Designing a nanobody against a Pedobacter putative quinol monooxygenase

The target is a putative quinol monooxygenase from Pedobacter: MTFVIVGFVNTLTFAQSVQMVRIAKLEIYPEHLAQYKKLLEEEITSSIKKEPGVLTLYAVAEKDRPNFITIFETYLDEQAYQKHLKSPHFIKYKTSTEKMVKNLELIPCLPISLGAKQKH

The starting nanobody, numbered sequentially rather than by an antibody scheme, is: QVQLVETGGGSVQAGDSLTLSCAASERISSDYVLGWYRQVPGKEREPVAALLASDDSTNYADSVEGRFTISRDNAKNTMYLRMSSLKPEDTAVYYCAAFHLFKVGPGSLYWGQGTQVTVSS

Structure prediction before any mutation:
């Protein structure tokens, strides 16, 4: 009785709260870096503004190798991620930057803890 | 190497319908997004409609939502853009495209040659 109820509640809670997390690692051709960063900023700004299911898009460049970029991505769920992939702003970014990207690695992740301060 | 060939463009009157076809020379894998784009001279090429090859789910630009429908027939390696309630603002060269979600470099992006659509008022 008690264990069965706890089991169902835990299963439902787990299914409702799992975010989708990915890391993208990109190497950008140096001659395209300035334009690539502009296009990436436009895509991130549009995604965060227009898509409630796109929760985090944190893009950083390595200080000593600024053409090596890492993007930490979180989405509400798999459905939100699939909707993002076919959004006009993502497609514009992807097709506009195709010749600027030398290497791309996409790493699906399991969240351990997703902490952030909201202020400042 | 995939080739994409658009057909079905032409001149029509405002309010008319037109269906564009895009034949692929071989099957497109589920790792691609299929799409239609358009370009007016002097402006950037803009996305119009997209179809996710893994599950056929779709997305549309705001300017064509409710008027245009993207679909495909996997047996024929062909995708379609059904355009209804056409407006002069829809006048453009229409391109089909396929881009790979997870790769860059050779084979990650294919474009057709384009087909003209002209809508007179």
């Amino acid at each position: 009785m008690t264990f069965v109820i706890v089991g169902f509640v835990n299963t439902l809670t787990f299914a409702q709260s799992v975010q989708m997390v990915r890391i993208a690692k990109l190497e950008i051709y140096p001659e395209h870096l300035a334009q690539y960063k502009k296009l990436l900023e436009e895509e991130i700004t549009s995604s965060i503004k227009k898509e409630p299911g796109v929760l985090t898009l944190y893009a950083v460049a390595e200080k000593d190798r600024p053409n090596f970029i890492t993007i930490f991505e979180t989405y509400l769920d798999e459905q939100a991620y699939q909707k993002h992939l076919k959004s006009p702003h993502f497609i514009k970014y992807k097709t506009s930057t195709e010749k600027m990207v030398k290497n791309l690695e996409l790493i699906p992740c399991l969240p351990i803890s997703l902490g952030a301060k909201q202020k400042h | 190497q995939v080739q994409l060939v658009e057909t079905g463009g032409g001149s029509v009157q405002a309010g008319d319908s037109l269906t564009l076809s895009c034949a692929a020379s071989e099957r497109i894998s589920s790792d691609y997004v299929l799409g239609w784009y358009r370009q007016v001279p002097g402006k950037e090429r803009e996305p119009v409609a997209a179809l996710l090859a893994s599950d056929d789910s779709t997305n549309y630009a705001d300017s064509v939502e409710g008027r245009f429908t993207i679909s495909r027939d996997n047996a024929k390696n062909t995708m379609y853009l059904r355009m209804s309630s056409l407006k002069p603002e829809d006048t453009a060269v229409y391109y089909c495209a396929a881009f790979h979600l997870f790769k860059v470099g050779p084979g990650s992006l294919y474009w057709g040659q384009g087909t003209q659509v002209t809508v007179s008022s």

All structures here are models, and the effects on binding are computed estimates that no experiment has tested.

Trial 1. V104->L lengthens a CDR3 side chain that rests against the target's V101, N103 and L104. The change is predicted to destabilize the complex, so the starting design remains the reference. The variant cannot be placed reliably on the target. Leucine is also hydrophobic, which suggests that valine's compact, branched shape matters here.

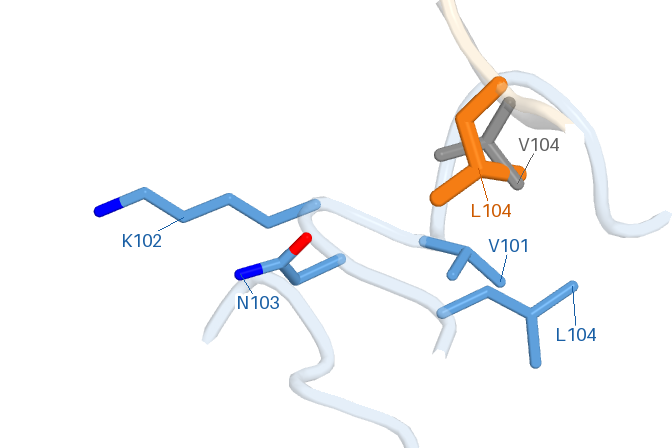
V104->L near the target's V101, K102, N103 and L104, with the old side chain in gray, the new one in orange and target residues in blue. Each close-up shows one of several predicted models, with close polar atoms joined by dashes; the text goes by what most predictions agree on, which may be fewer bonds.

Trial 2. S54->F puts an aromatic ring on CDR2, where the serine makes no consistent contact with the target. The calculation disfavors it. No dependable binding mode emerges, so contacts cannot explain the result, though a large nonpolar group may be awkward on an exposed loop.

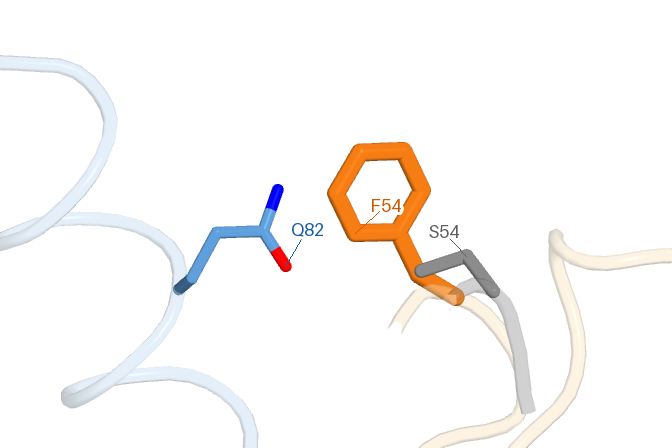
S54->F with the target's Q82.

Trial 3. S57->W replaces a CDR2 serine that only grazes the target's K86. This is predicted to destabilize the complex greatly, and the nanobody's placement becomes uncertain. Tryptophan may be too bulky, and it lacks the small hydroxyl that could accept a hydrogen bond from lysine.

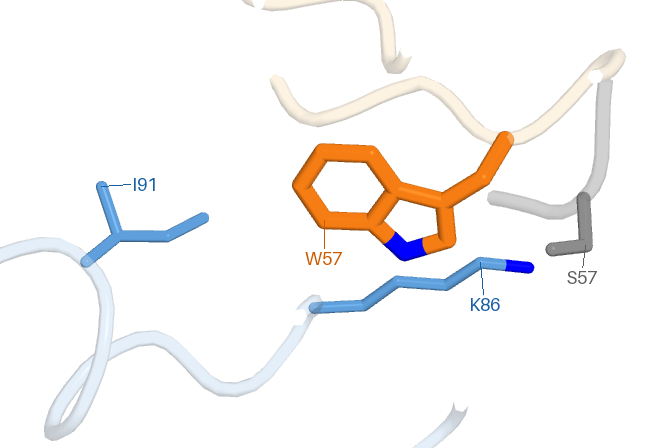
S57->W with the target's K86 and I91.

Trial 4. H100->W enlarges a CDR3 residue that brushes the target's K94. The change is disfavored, and the model settles on no trustworthy arrangement. Since the histidine has so little contact to lose, the cost might lie in the shape of the loop.

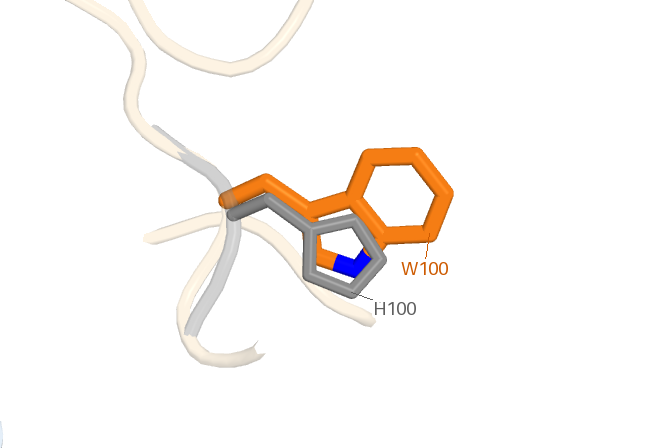
H100->W, with no target residue close enough to be drawn.

Trial 5. L101->P alters a CDR3 residue in light contact with the target's L85, K94 and L106. It is predicted to stabilize the complex, and the variant becomes the reference. The backbone at P101 now hydrogen-bonds to K94. Elsewhere, the nanobody's framework P47 settles against the target's I91 and K92, and its F99 reaches the target's F90. Proline restricts backbone motion and may hold CDR3 in a shape that suits this helix.

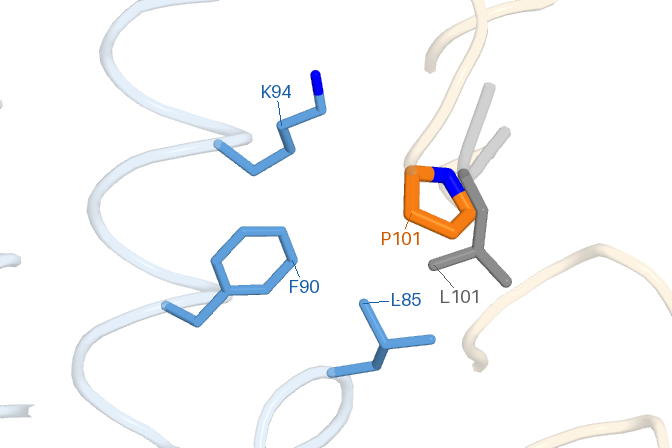
L101->P with the target's L85, F90 and K94.

Trial 6. L52->T and F99->G are made together. In CDR2, L52 lies against the target's Q82 and K86, while in CDR3, F99 covers the target's F90, I91, K94 and T95. The calculation strongly disfavors the pair and finds no reliable placement. Both changes remove nonpolar surface, a likely cause, but their shares cannot be separated.

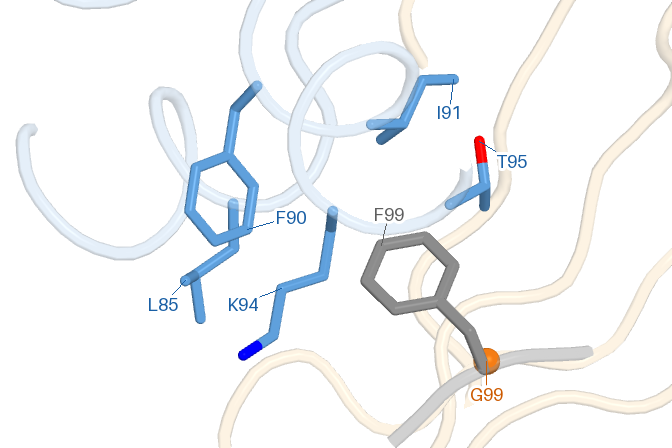
F99->G with the target's L85, F90, I91, K94 and T95, the variant laid onto the earlier design's pose.

Trial 7. N59->G removes a CDR2 side chain that leans on the target's K86. The change is predicted to stabilize the complex greatly and is carried into the reference. Glycine itself hardly meets K86, but contacts appear around it. The nanobody's framework Y37 hydrogen-bonds to the backbone of the target's I91, its A50 sits against I91, and its L52 reaches the target's L85. The asparagine probably acted as a spacer that kept the surfaces from closing.

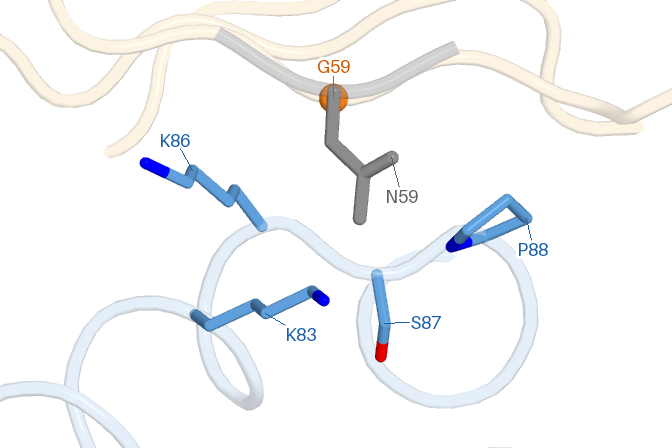
N59->G with the target's K83, K86, S87 and P88.

Trial 8. S57->N changes a serine that now both touches the target's K86 and hydrogen-bonds to it. The calculation disfavors the swap. Asparagine keeps the contact but loses the hydrogen bond, and the nanobody's L52 leaves the target's L85. A new salt bridge from the nanobody's D55 to K86 apparently does not compensate. As with tryptophan, a side chain larger than serine seems to fit less well.

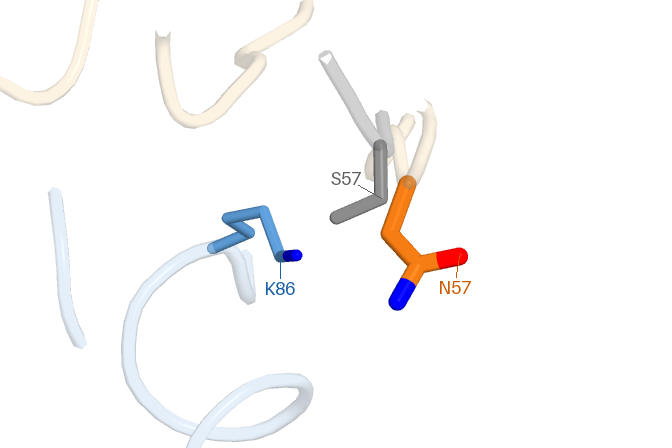
S57->N with the target's K86.

Trial 9. F99->Y and G105->V both fall in CDR3. The phenylalanine contacts the target's F90, I91, K94 and T95, and the glycine skims its E98. Together they are predicted to destabilize the complex by a wide margin. Tyrosine hydrogen-bonds to the backbone of the target's L85 but gives up T95, while valine meets the target's E98 and K99. The contacts that Y37, A50 and L52 gained in trial 7 all disappear. Either addition could be propping the interface open.

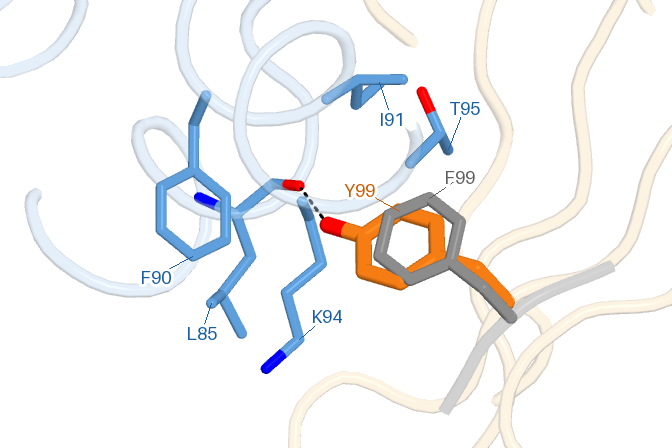
F99->Y with the target's L85, F90, I91, K94 and T95.

Trial 10. T58->L swaps a CDR2 threonine in marginal contact with the target's K86. This is disfavored. Leucine engages K86 no better, and the nanobody's L52 again loses the target's L85. Threonine favors an extended backbone, so it may help keep CDR2 in position.

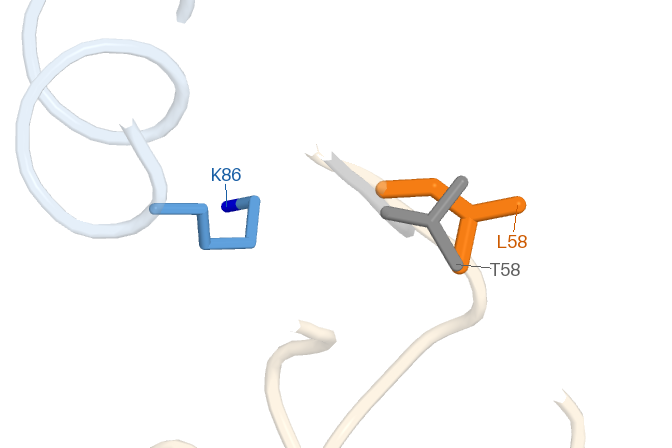
T58->L with the target's K86.

Trial 11. F102->K and L109->K introduce positive charges into CDR3. F102 rests on the target's Y81, L85 and L106, and L109 on its T95 and E98. The predicted result is a much less stable complex, with no well-defined placement. A lysine might pair with E98, but a charge is costly to bury on the largely nonpolar patch under F102. Neither change is tested alone, so the cause remains open.

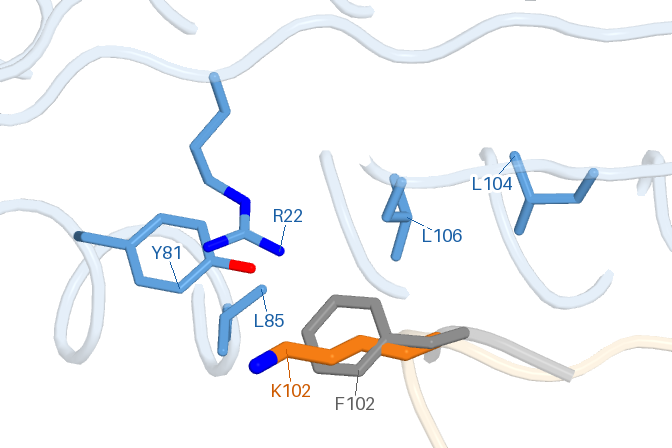
F102->K with the target's R22, Y81, L85, L104 and L106.

Trial 12. A50->Q lengthens a small CDR2 residue tucked against the target's K86 and I91. The calculation strongly disfavors it and cannot position the variant with confidence. A space that suits a methyl group probably offers neither room nor polar partners for glutamine.

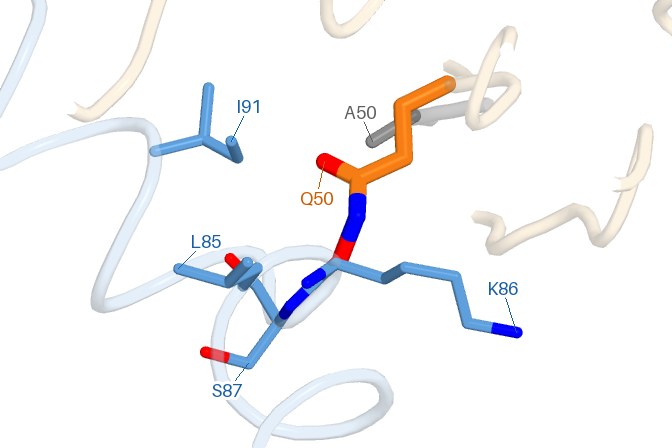
A50->Q with the target's L85, K86, S87 and I91.

Trial 13. P101->L restores the original leucine, and S108->D adds an acid to CDR3. The proline touches the target's F90 and hydrogen-bonds through its backbone to K94, while the serine hydrogen-bonds to the target's E98. The pair is predicted to stabilize the complex and becomes the reference. L101 now lies against the target's L85, D108 sits against the like-charged E98, and the nanobody's F102 loses the target's Y81. These contacts do not readily explain the gain, and neither change can take the credit alone. Proline, favored earlier, is evidently dispensable in this setting.

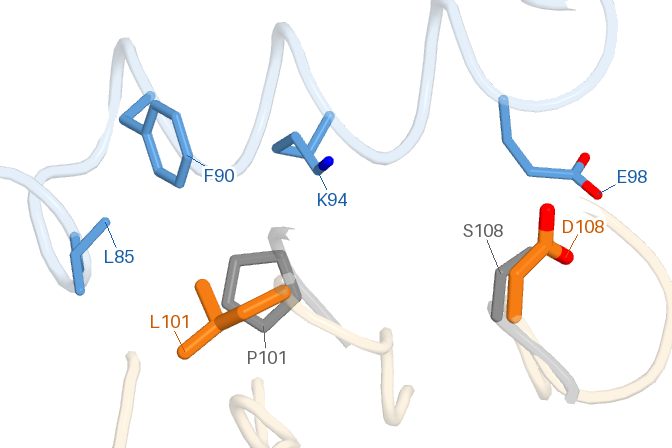
P101->L and S108->D with the target's L85, F90, K94 and E98.

Trial 14. V104->F puts a ring in place of the valine that contacts the target's V101 and L104. The change is disfavored. Phenylalanine keeps those partners and adds the target's K94, T97 and E98, while the backbones of the nanobody's H100 and K103 hydrogen-bond to K94. However, the nanobody's F99 loses the target's F90. The ring can be accommodated, but it may shift CDR3 out of a better fit. Neither larger residue tried here improves on valine.

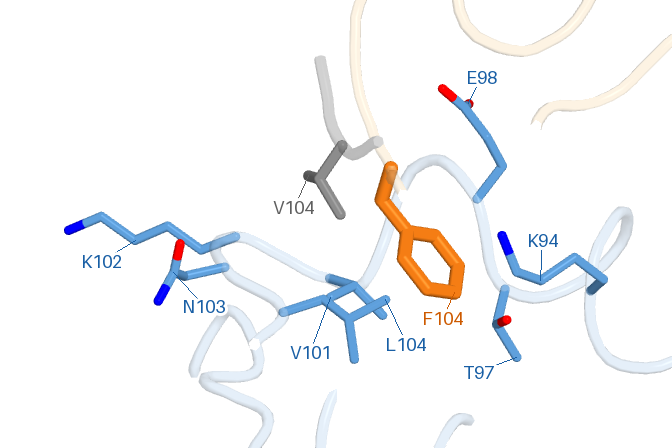
V104->F with the target's K94, T97, E98, V101, K102, N103 and L104.

Trial 15. G59->N returns asparagine to a position where glycine makes only glancing contact with the target's K86. This is predicted to destabilize the complex substantially. Asparagine hydrogen-bonds to the backbone of K86 and touches the target's P88. In exchange, the nanobody's Y37 loses its hydrogen bond to I91, and its L52 parts from the target's Q82 and L85. This mirrors trial 7 and supports the idea that a good local contact can hold the wider interface apart.

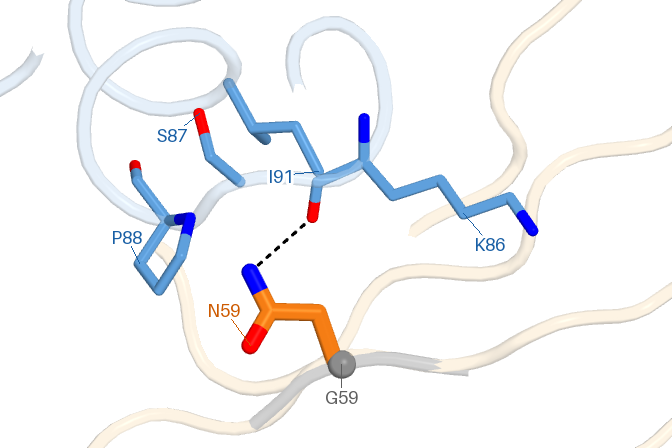
G59->N with the target's K86, S87, P88 and I91, the old binder laid onto the new pose.

Trial 16. S57->E and F99->I replace the serine that hydrogen-bonds to the target's K86 and the ring that spans its F90, I91, K94 and T95. The calculation strongly disfavors the combination, leaving the binding mode unresolved. Glutamate could in principle pair with K86 but may be too long, and isoleucine lacks phenylalanine's broad, flat face. Either or both could be responsible.

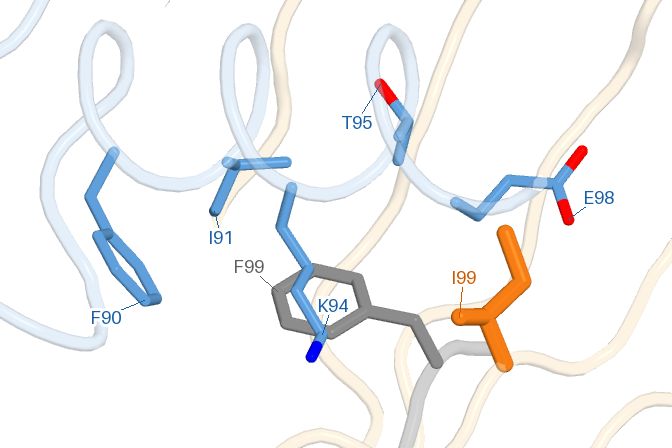
F99->I with the target's F90, I91, K94, T95 and E98.

The best design overall comes from trial 13. It differs from the start by N59->G and S108->D, and is predicted with a confident interface to form a much more stable complex: QVQLVETGGGSVQAGDSLTLSCAASERISSDYVLGWYRQVPGKEREPVAALLASDDSTGYADSVEGRFTISRDNAKNTMYLRMSSLKPEDTAVYYCAAFHLFKVGPGDLYWGQGTQVTVSS

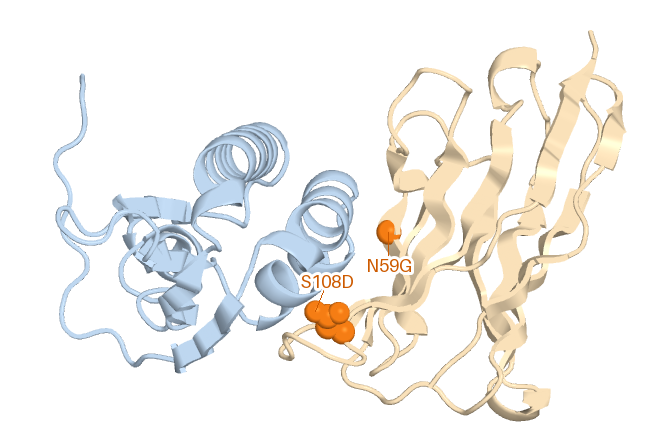
The final complex, with the target in pale blue, the nanobody in pale orange and the side chains that differ from the start as orange spheres.

The predictions favor a binder that sits close against the target's helical surface from Q82 to E98. Near the target's K86, they favor small nanobody residues: glycine at 59, which has the clearest support, alanine at 50 and a hydrogen-bonding serine at 57. That close fit appears to let the nanobody's L52 reach the target's L85 and its Y37 bond to the backbone of I91. The framework contributes further, with P47 against the target's P88, I91 and K92, E44 in a salt bridge with K92, and W111 against T95.

In CDR3, the favored side chains are mostly nonpolar: F99 over the target's F90, I91, K94 and T95, F102 against its L106, L109 along its T95 and E98, and a compact V104 beside its V101 and L104. The nanobody's F99, F102, L109 and L52 were only changed in pairs, so their individual importance is less certain. Position 101 accepts leucine or proline, depending on context, and aspartate at 108 is tolerated without being shown to help. The calculations argue against bulk near K86, large aromatics at nanobody positions 54, 100 and 104, lysines in place of both F102 and L109, and new hydrogen bonds that come at the expense of the surrounding fit.